# Nanobody variants against a bacterial ATP-binding protein

A lysine on a loop is the most distinctive residue of this binding site, offering a binder both a long hydrocarbon stem to lean on and a charged tip to pair with. Around it lie aromatic residues on strands, a stretch of helix and a glycine-rich loop. The target is an ATP-binding protein from Pseudomonadota, or possibly one domain of it, and the binder is a nanobody. Every structure and every effect on binding described here is computed rather than measured.

Target sequence: MNTRSRLLAALALLTLSAAGPGAHAADAPAMARDGVLVTPAGMTLYTFDKDPADATRSMCNGPCANNWPPLAADKSAAPTGDWKPIARDDGGMQWSYKGKPLYTWSKDQKPGDRSGDGMNGVWHTAAP

Starting nanobody: EVQLVESGGGVVQPGGSLRLSCAASGFTFSSYGMSWVRQAPGKGPEWVSSIYPKGNEKLYADSVKGRFTISRDNSKNTLYLQMNSLRPEDTALYYCAKEDDDDPSGFDYSSQGTLVTVSS

Folding the sequences together gives this model.
């Protein structure tokens, strides 16, 4: 008795490769939430008053940057709109927005935390 | 123990001048950046100015640029703030602060503060 094996079409379905890097503009280094810039993960971004206007360098390096991690930019990042990458003393790159380098606060624990705002009178949440 | 003792506050008319001093002791003054910070009634602290340990770089908030001058005398362990062309919005408690050992964006010691009142 010949059993016809039905070939279930063994789908050589090319599973669509997840994740092309196709969302470059949508991958802006930050977004606005409730009047404050946040990382894509929702962590609050800050400016540092000792950074000069139209900064080409950060004044927050070494131990400062351990507490206030810079918003990292890829080495290949290019200026776009109000966003400009700047070189850091350690060789990495950092995003600036409207001439102000941006940072997170290491003691913010979850998205929406703003515990760095007003810190020592020199740290402020970044406005869009 | 670290001590920061400020002086020179008072009442002045708009357009007037004051010079604040901050005498430091208990640490190697010349090894640290120093700052002036102010707090207006009902507001949070506002950074005013900073000076590098050797006095070779000076930073100012935009609100005081061109009117205020920070300086230091490392031989006298003294920090200064010359405030010219004072405005009513400069009214605040002014204090000096020593930059933190581990994080120069922070302060580990501050003075008590001296009140500056700018009014007619």
């Amino acid at each position: 008795m010949n059993t016809r094996s039905r070939l279930l079409a063994a789908l050589a379905l090319l599973t669509l490769s997840a994740a092309g890097p196709g969302a470059h503009a949508a991958d802006a280094p930050a977004m606005a939430r409730d009047g404050v810039l946040v990382t894509p993960a929702g962590m609050t971004l800050y400016t540092f008053d000792k950074d000069p206007a139209d900064a080409t360098r950060s004044m927050c390096n070494g131990p400062c940057a351990n507490n206030w991690p810079p918003l990292a930019a890829d080495k290949s990042a290019a200026p776009t709109g109000d966003w400009k990458p700047i070189a850091r003393d350690d060789g990495g790159m950092q995003w600036s927005y409207k001439g102000k380098p941006l940072y997170t606060w290491s003691k913010d624990q979850k998205p929406g935390d703003r515990s760095g705002d007003g810190m020592n009178g020199v740290w402020h949440t970044a406005a869009p | 123990e670290v001590q920061l003792v400020e002086s020179g506050g008072g009442v002045v008319q708009p357009g007037g001048s004051l010079r604040l001093s901050c005498a430091a002791s208990g640490f190697t003054f010349s090894s640290y950046g120093m700052s002036w910070v102010r707090q207006a009634p009902g507001k949070g602290p506002e950074w005013v100015s900073s000076i590098y340990p050797k006095g070779n770089e000076k930073l100012y908030a935009d609100s005081v640029k061109g009117r205020f001058t920070i300086s230091r005398d490392n031989s006298k362990n003294t920090l200064y703030l010359q405030m010219n062309s004072l405005r009513p919005e400069d009214t605040a408690l002014y204090y000096c602060a020593k930059e933190d050992d581990d994080d120069p964006s922070g302060f580990d010691y501050s003075s008590q503060g001296t009140l500056v009142t700018v009014s007619s």

Residues are numbered sequentially along each chain, not by an antibody scheme. The lysine is target Lys50. In the starting model, the binder's Trp47 and Leu59 rest against it, Glu99 forms a salt bridge with it, and the backbone of Pro104 makes a hydrogen bond to it. Trp47 also lies against target Asp49 and Val122 and shares a backbone hydrogen bond with target Gly121.

From the binder's second antigen-binding loop, CDR2, Tyr52 meets target Met59 and Glu57 pairs with target Arg57. From the third, CDR3, Asp103 reaches target Cys64 and Asn67, Ser105 sits against target Phe48 and Trp123, and Phe107 leans on target Asn120. This design is the first running best, and each mutant is built on and compared with the running best of the moment.

1. Asparagine in place of the binder's Asp103 ranks worse. The aspartate lies against target Cys64 and hydrogen-bonds to target Asn67, both in the helix, whereas the mutant cannot be placed on the target with confidence. Asparagine is nearly the same size, which suggests that the negative charge or the pattern of hydrogen-bond acceptors matters here.

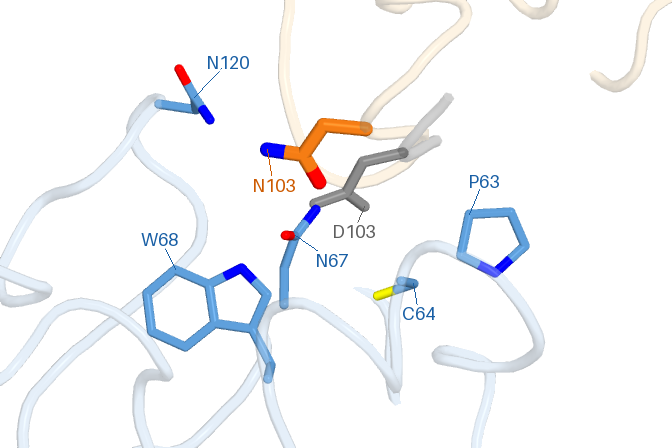
Asparagine in place of Asp103, with the old side chain in gray, the new one in orange, and target residues including Pro63, Cys64 and Asn67 in blue. Here and below, any dashes link polar atoms that lie close in one sampled model; some don't hold up in repeat predictions, and the text doesn't count them.

2. With glutamate in place of the binder's Ser35, predicted affinity falls. This serine, where CDR1 meets the framework, only grazes target Lys50. An acid near a lysine looks attractive on paper, but the mutant has no reliable modelled complex. Glutamate may simply be too long for the space.

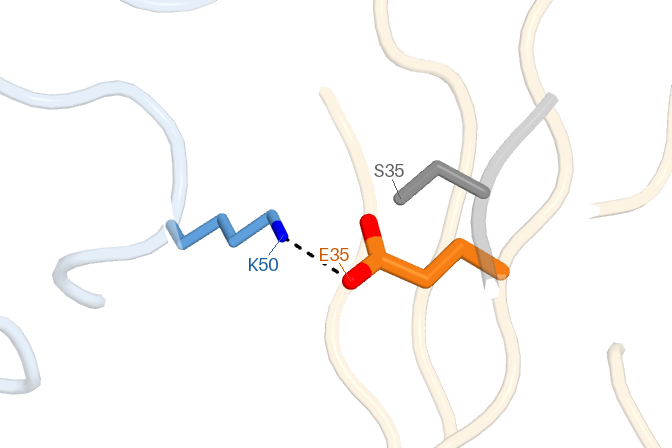
Glutamate in place of Ser35, shown with target Lys50.

3. Leucine in place of the binder's Ser35 is predicted to be damaging. The serine's light touch on target Lys50 gives way to an uncertain binding arrangement. A branched, oily side chain could crowd this spot, and it has nothing to offer a charged amino group.

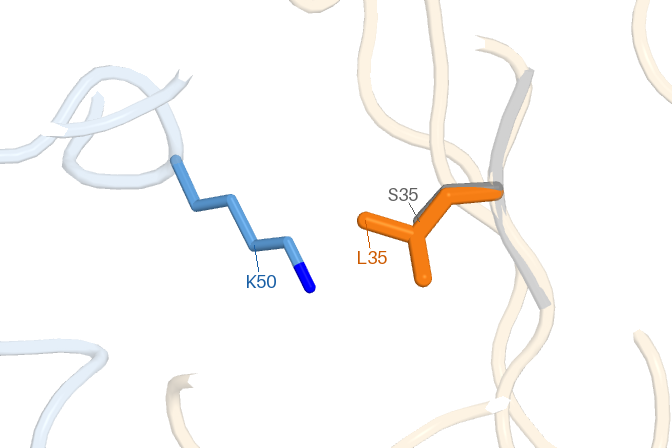
Leucine in place of Ser35, laid onto the earlier design's pose beside target Lys50.

4. Tyrosine in place of the binder's Asp103 is expected to reduce affinity. The aspartate's contacts with target Cys64 and Asn67 have no dependable counterpart, since the mutant's position is poorly defined. The edit removes a charge and adds a large ring beside the helix, and either could be responsible.

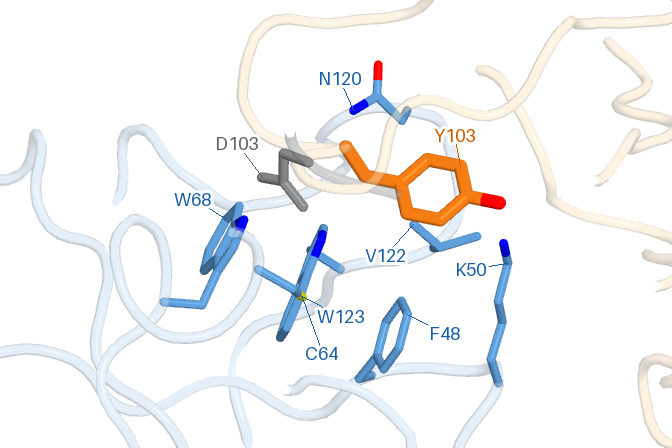
Tyrosine in place of Asp103, laid onto the earlier design's pose among target residues including Phe48, Cys64, Trp68 and Trp123.

5. Predicted affinity decreases with tryptophan in place of the binder's Pro104. The proline's backbone hydrogen-bonds to target Lys50, and the mutant's model is too uncertain to show whether that bond survives. The bulky indole plausibly keeps this part of CDR3 from settling against the target. The starting design remains the running best.

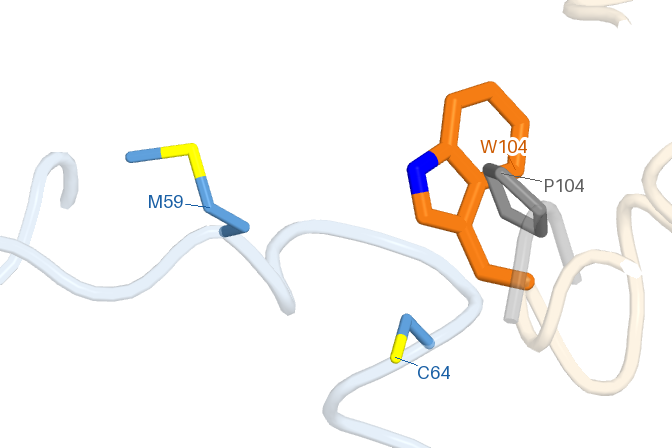
Tryptophan in place of Pro104, with target Met59 and Cys64.

6. Arginine in place of the binder's Gly106 ranks better. The glycine, in CDR3, only brushes target Asn120, and the arginine makes similarly faint contact with target Asn67 and Asn120. Elsewhere, binder Asp102 comes to rest on target Pro63, while binder Asp103 loses its hydrogen bond to Asn67. With so little direct contact from the arginine, the benefit may come from a shifted or less flexible loop. Arg106 is carried forward.

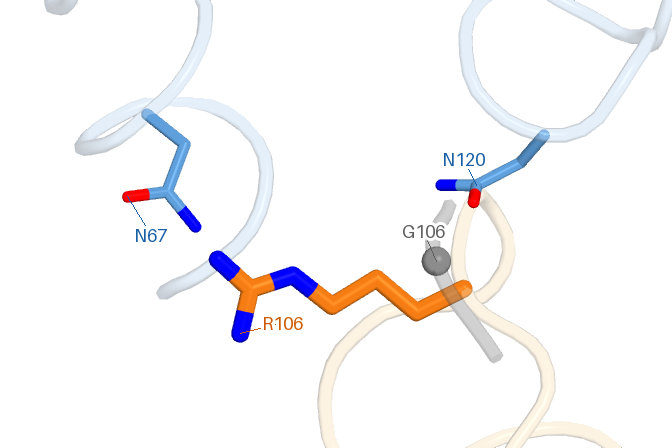
Arginine in place of Gly106, with target Asn67 and Asn120.

7. With glycine in place of the binder's Phe107, predicted affinity falls steeply. In the running best, the ring makes only glancing contact with target Lys50 and Asn120, yet without it no convincing complex emerges. Those contacts do not explain so large a loss. The ring may support CDR3 from within, a job that a flexible glycine could not do.

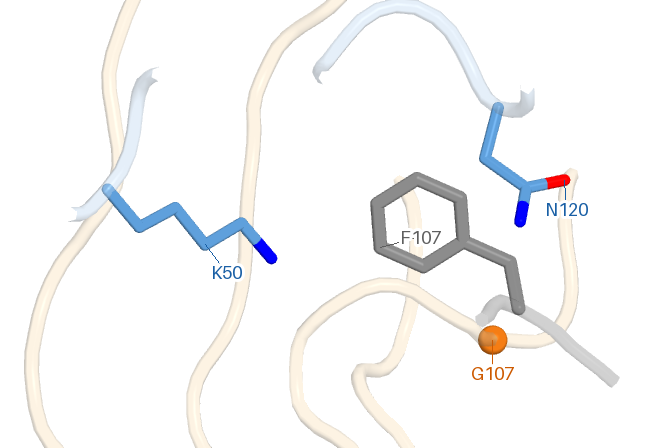
Glycine in place of Phe107, with target Lys50 and Asn120.

8. Tyrosine in place of the binder's Phe107 is predicted to be tolerated, ranking about the same. It keeps the light contacts with target Lys50 and Asn120 and also skims target Val122. Taken with the glycine mutant, this suggests that the ring is what counts and the hydroxyl adds little. The running best keeps phenylalanine.

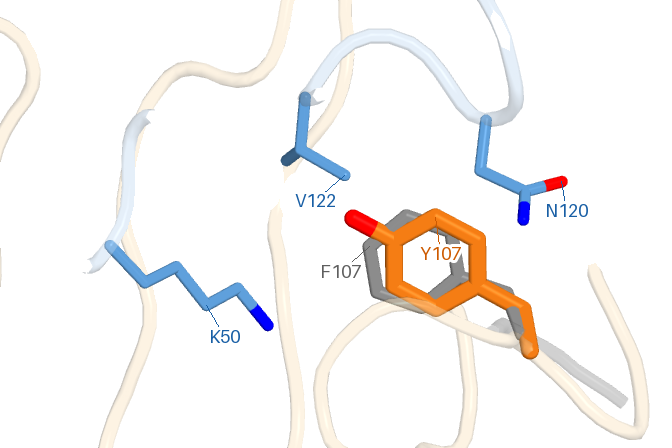
Tyrosine in place of Phe107, with target Lys50, Asn120 and Val122.

9. Threonine in place of the binder's Asp103 ranks far worse. The aspartate still rests against target Cys64, while the mutant finds no well-defined fit. The hydrogen bond to target Asn67 is already absent from the running best, so it cannot be the whole reason that aspartate is favored. Its charge, or its influence on the loop's shape, may be what threonine fails to replace.

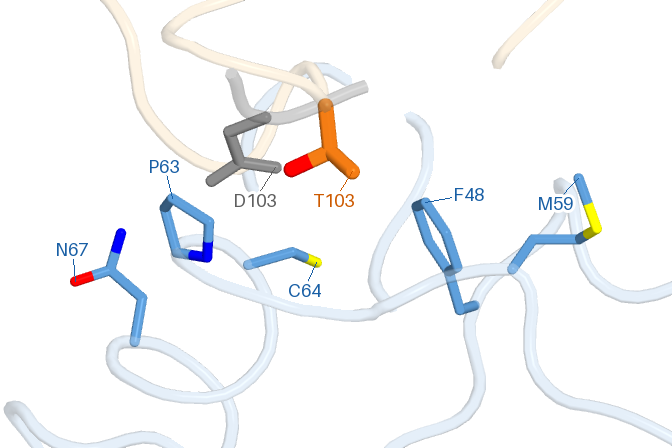
Threonine in place of Asp103, with target residues including Pro63, Cys64 and Asn67.

10. Tyrosine in place of the binder's Ser105 is predicted to be severely damaging. The serine nestles against target Phe48 and Trp123, hydrogen-bonds to that tryptophan, and uses its backbone to bond to target Asn120. The mutant has no trustworthy placement. Tyrosine also has a hydroxyl, but holds it at the far end of a ring for which there is probably no room.

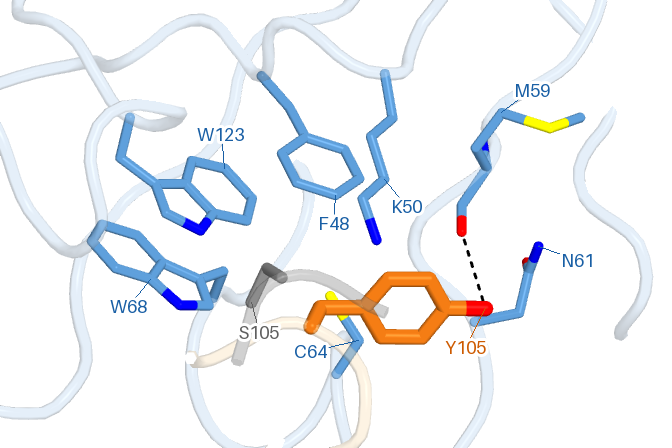
Tyrosine in place of Ser105, with target residues including Phe48, Trp68 and Trp123.

11. With threonine in place of the binder's Glu57, predicted affinity decreases. The glutamate forms a salt bridge with target Arg57, whereas the shorter, neutral threonine makes no lasting contact with the target. Binder Tyr52 also loses its contact with target Met59. The charge pair likely helps hold CDR2 against this side of the site, and Glu57 stays.

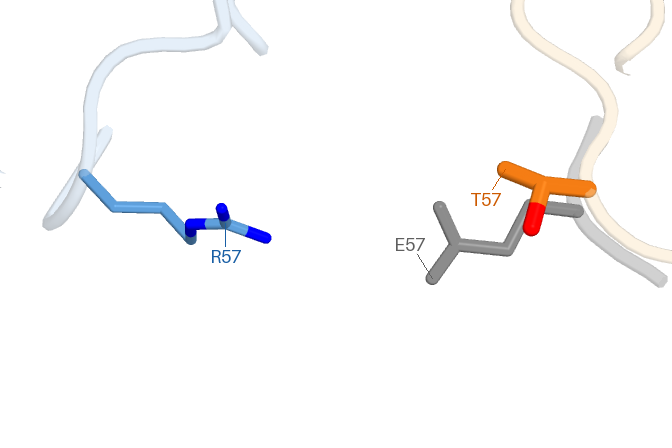
Threonine in place of binder Glu57, with target Arg57.

12. Isoleucine in place of the binder's Pro104 leaves predicted affinity about unchanged. It preserves the backbone hydrogen bond to target Lys50 and presses against target Phe48, Lys50 and Met59. Binder Asp103 regains its bond to target Asn67 and binder Phe107 meets target Val122, while binder Pro45 loses a contact with target Gly121. Proline's ring therefore seems dispensable, but added contacts need not mean a better design. The running best keeps proline.

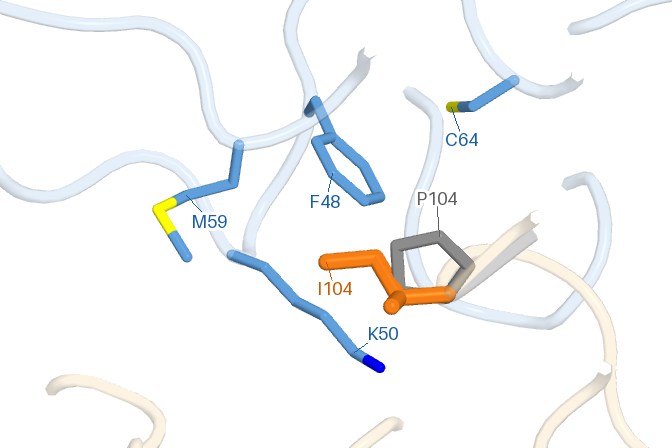
Isoleucine in place of Pro104, with target Phe48, Lys50, Met59 and Cys64.

13. Aspartate in place of the binder's Gly55 is expected to enhance affinity. Neither residue at this CDR2 position keeps in contact with the target. The visible change is at binder Tyr52, which leaves target Met59 and hydrogen-bonds to target Lys50. The effect appears indirect, perhaps through a loop shape that steers the tyrosine toward the lysine. Asp55 joins Arg106 in the running best.

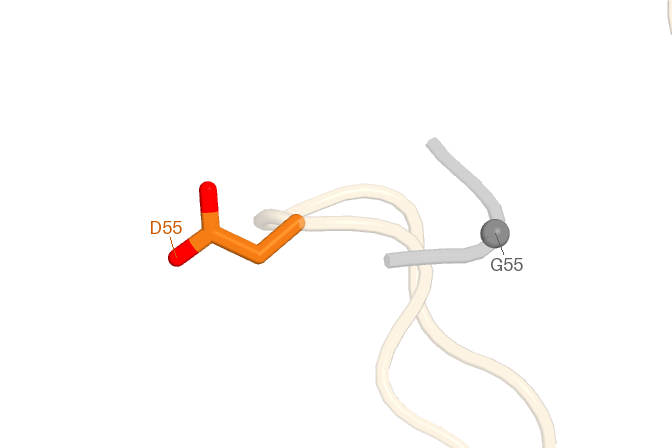
Aspartate in place of Gly55, with the old binder laid onto the new pose and no target residue near enough to draw.

14. Glycine in place of the binder's Ser50 ranks worse. This serine, at the base of CDR2, hydrogen-bonds to target Lys50, and glycine makes no persistent contact in its stead. Binder Tyr52 also gives up its bond to the lysine and returns to target Met59. A lysine shielded from water generally needs polar partners, so losing them is a likely cause. Ser50 is retained.

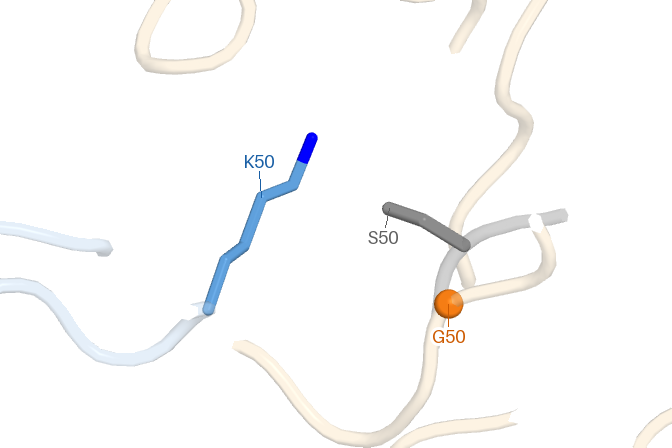
Glycine in place of binder Ser50, with target Lys50.

15. Phenylalanine in place of the binder's Asp103 is expected to reduce affinity greatly. The aspartate sits against target Cys64, but where the mutant would sit is unclear. Asparagine, tyrosine, threonine and phenylalanine differ widely in size and polarity, yet all lose ground here. The missing negative charge is the simplest shared explanation, although no salt bridge with the target is seen to support it.

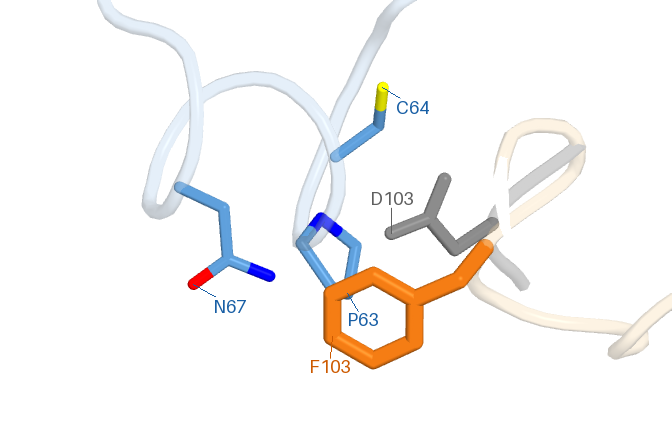
Phenylalanine in place of Asp103, with target Pro63, Cys64 and Asn67.

16. With aspartate in place of the binder's Ser35, predicted affinity rises. The serine's marginal contact with target Lys50 becomes a salt bridge. Since glutamate and leucine both rank worse than serine, the position seems to favor a negative charge on a short side chain. The comparison is imperfect, because those mutants lack Arg106 and Asp55. Asp35 enters the running best.

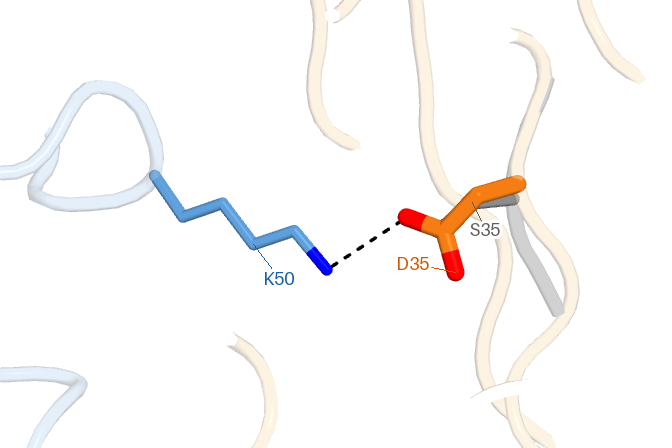
Aspartate in place of Ser35, with target Lys50.

17. Arginine in place of the binder's Ser105 ranks far worse. The serine fits against target Phe48 and Trp123, with hydrogen bonds to target Trp123 and Asn120, while the mutant yields no credible bound arrangement. Arginine and tyrosine are chemically very different but both large, which points to a lack of space. The running best is unchanged.

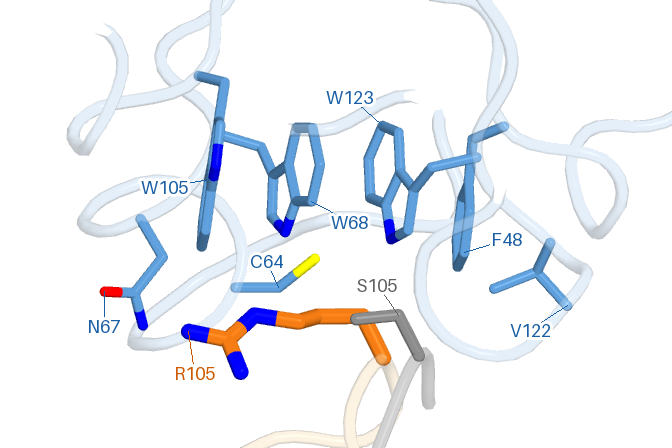
Arginine in place of binder Ser105, with target residues including Phe48, Trp68 and Trp123.

The best design overall has aspartate in place of Ser35, aspartate in place of Gly55 and arginine in place of Gly106. It ranks far better than the starting nanobody, and its interface is predicted with moderate confidence.

Final nanobody: EVQLVESGGGVVQPGGSLRLSCAASGFTFSSYGMDWVRQAPGKGPEWVSSIYPKDNEKLYADSVKGRFTISRDNSKNTLYLQMNSLRPEDTALYYCAKEDDDDPSRFDYSSQGTLVTVSS

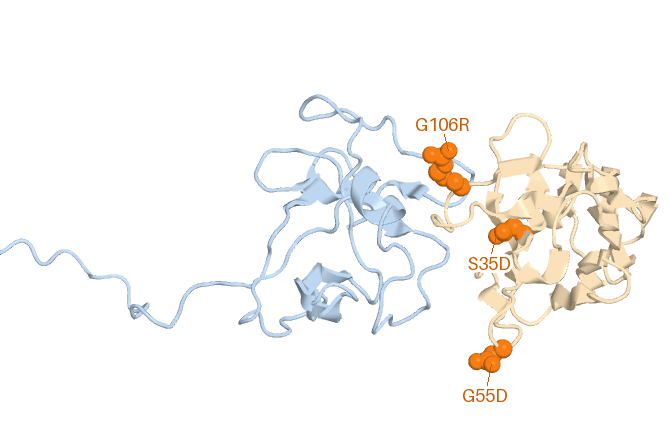
The whole final complex, with the target in pale blue, the binder in pale orange, and the side chains that differ from the start as orange spheres.

Above all, the predictions favor a binder that surrounds target Lys50 with suitable partners. The binder's Asp35 and Glu99 supply negative charge, Ser50, Tyr52 and the backbone at position 104 supply hydrogen bonds, and Trp47 and Leu59 provide nonpolar surface. Trp47 and Pro45 also tie the framework to the target loop around Gly121, and an acid at binder position 57 is favored opposite target Arg57.

In CDR3, the models prefer aspartate at 103 against the target helix, a small serine at 105 against target Phe48 and Trp123, and an aromatic ring at 107, either phenylalanine or tyrosine. Position 104 accepts proline or isoleucine. Aspartate at 55 and arginine at 106 are favored over glycine despite little or no direct contact, possibly because they shape their loops.

The edits to avoid, on these predictions, are glutamate or leucine at 35, tryptophan at 104, large side chains at 105, neutral replacements for Asp103, removal of the ring at 107, and those that strip polar partners from target Lys50 or Arg57.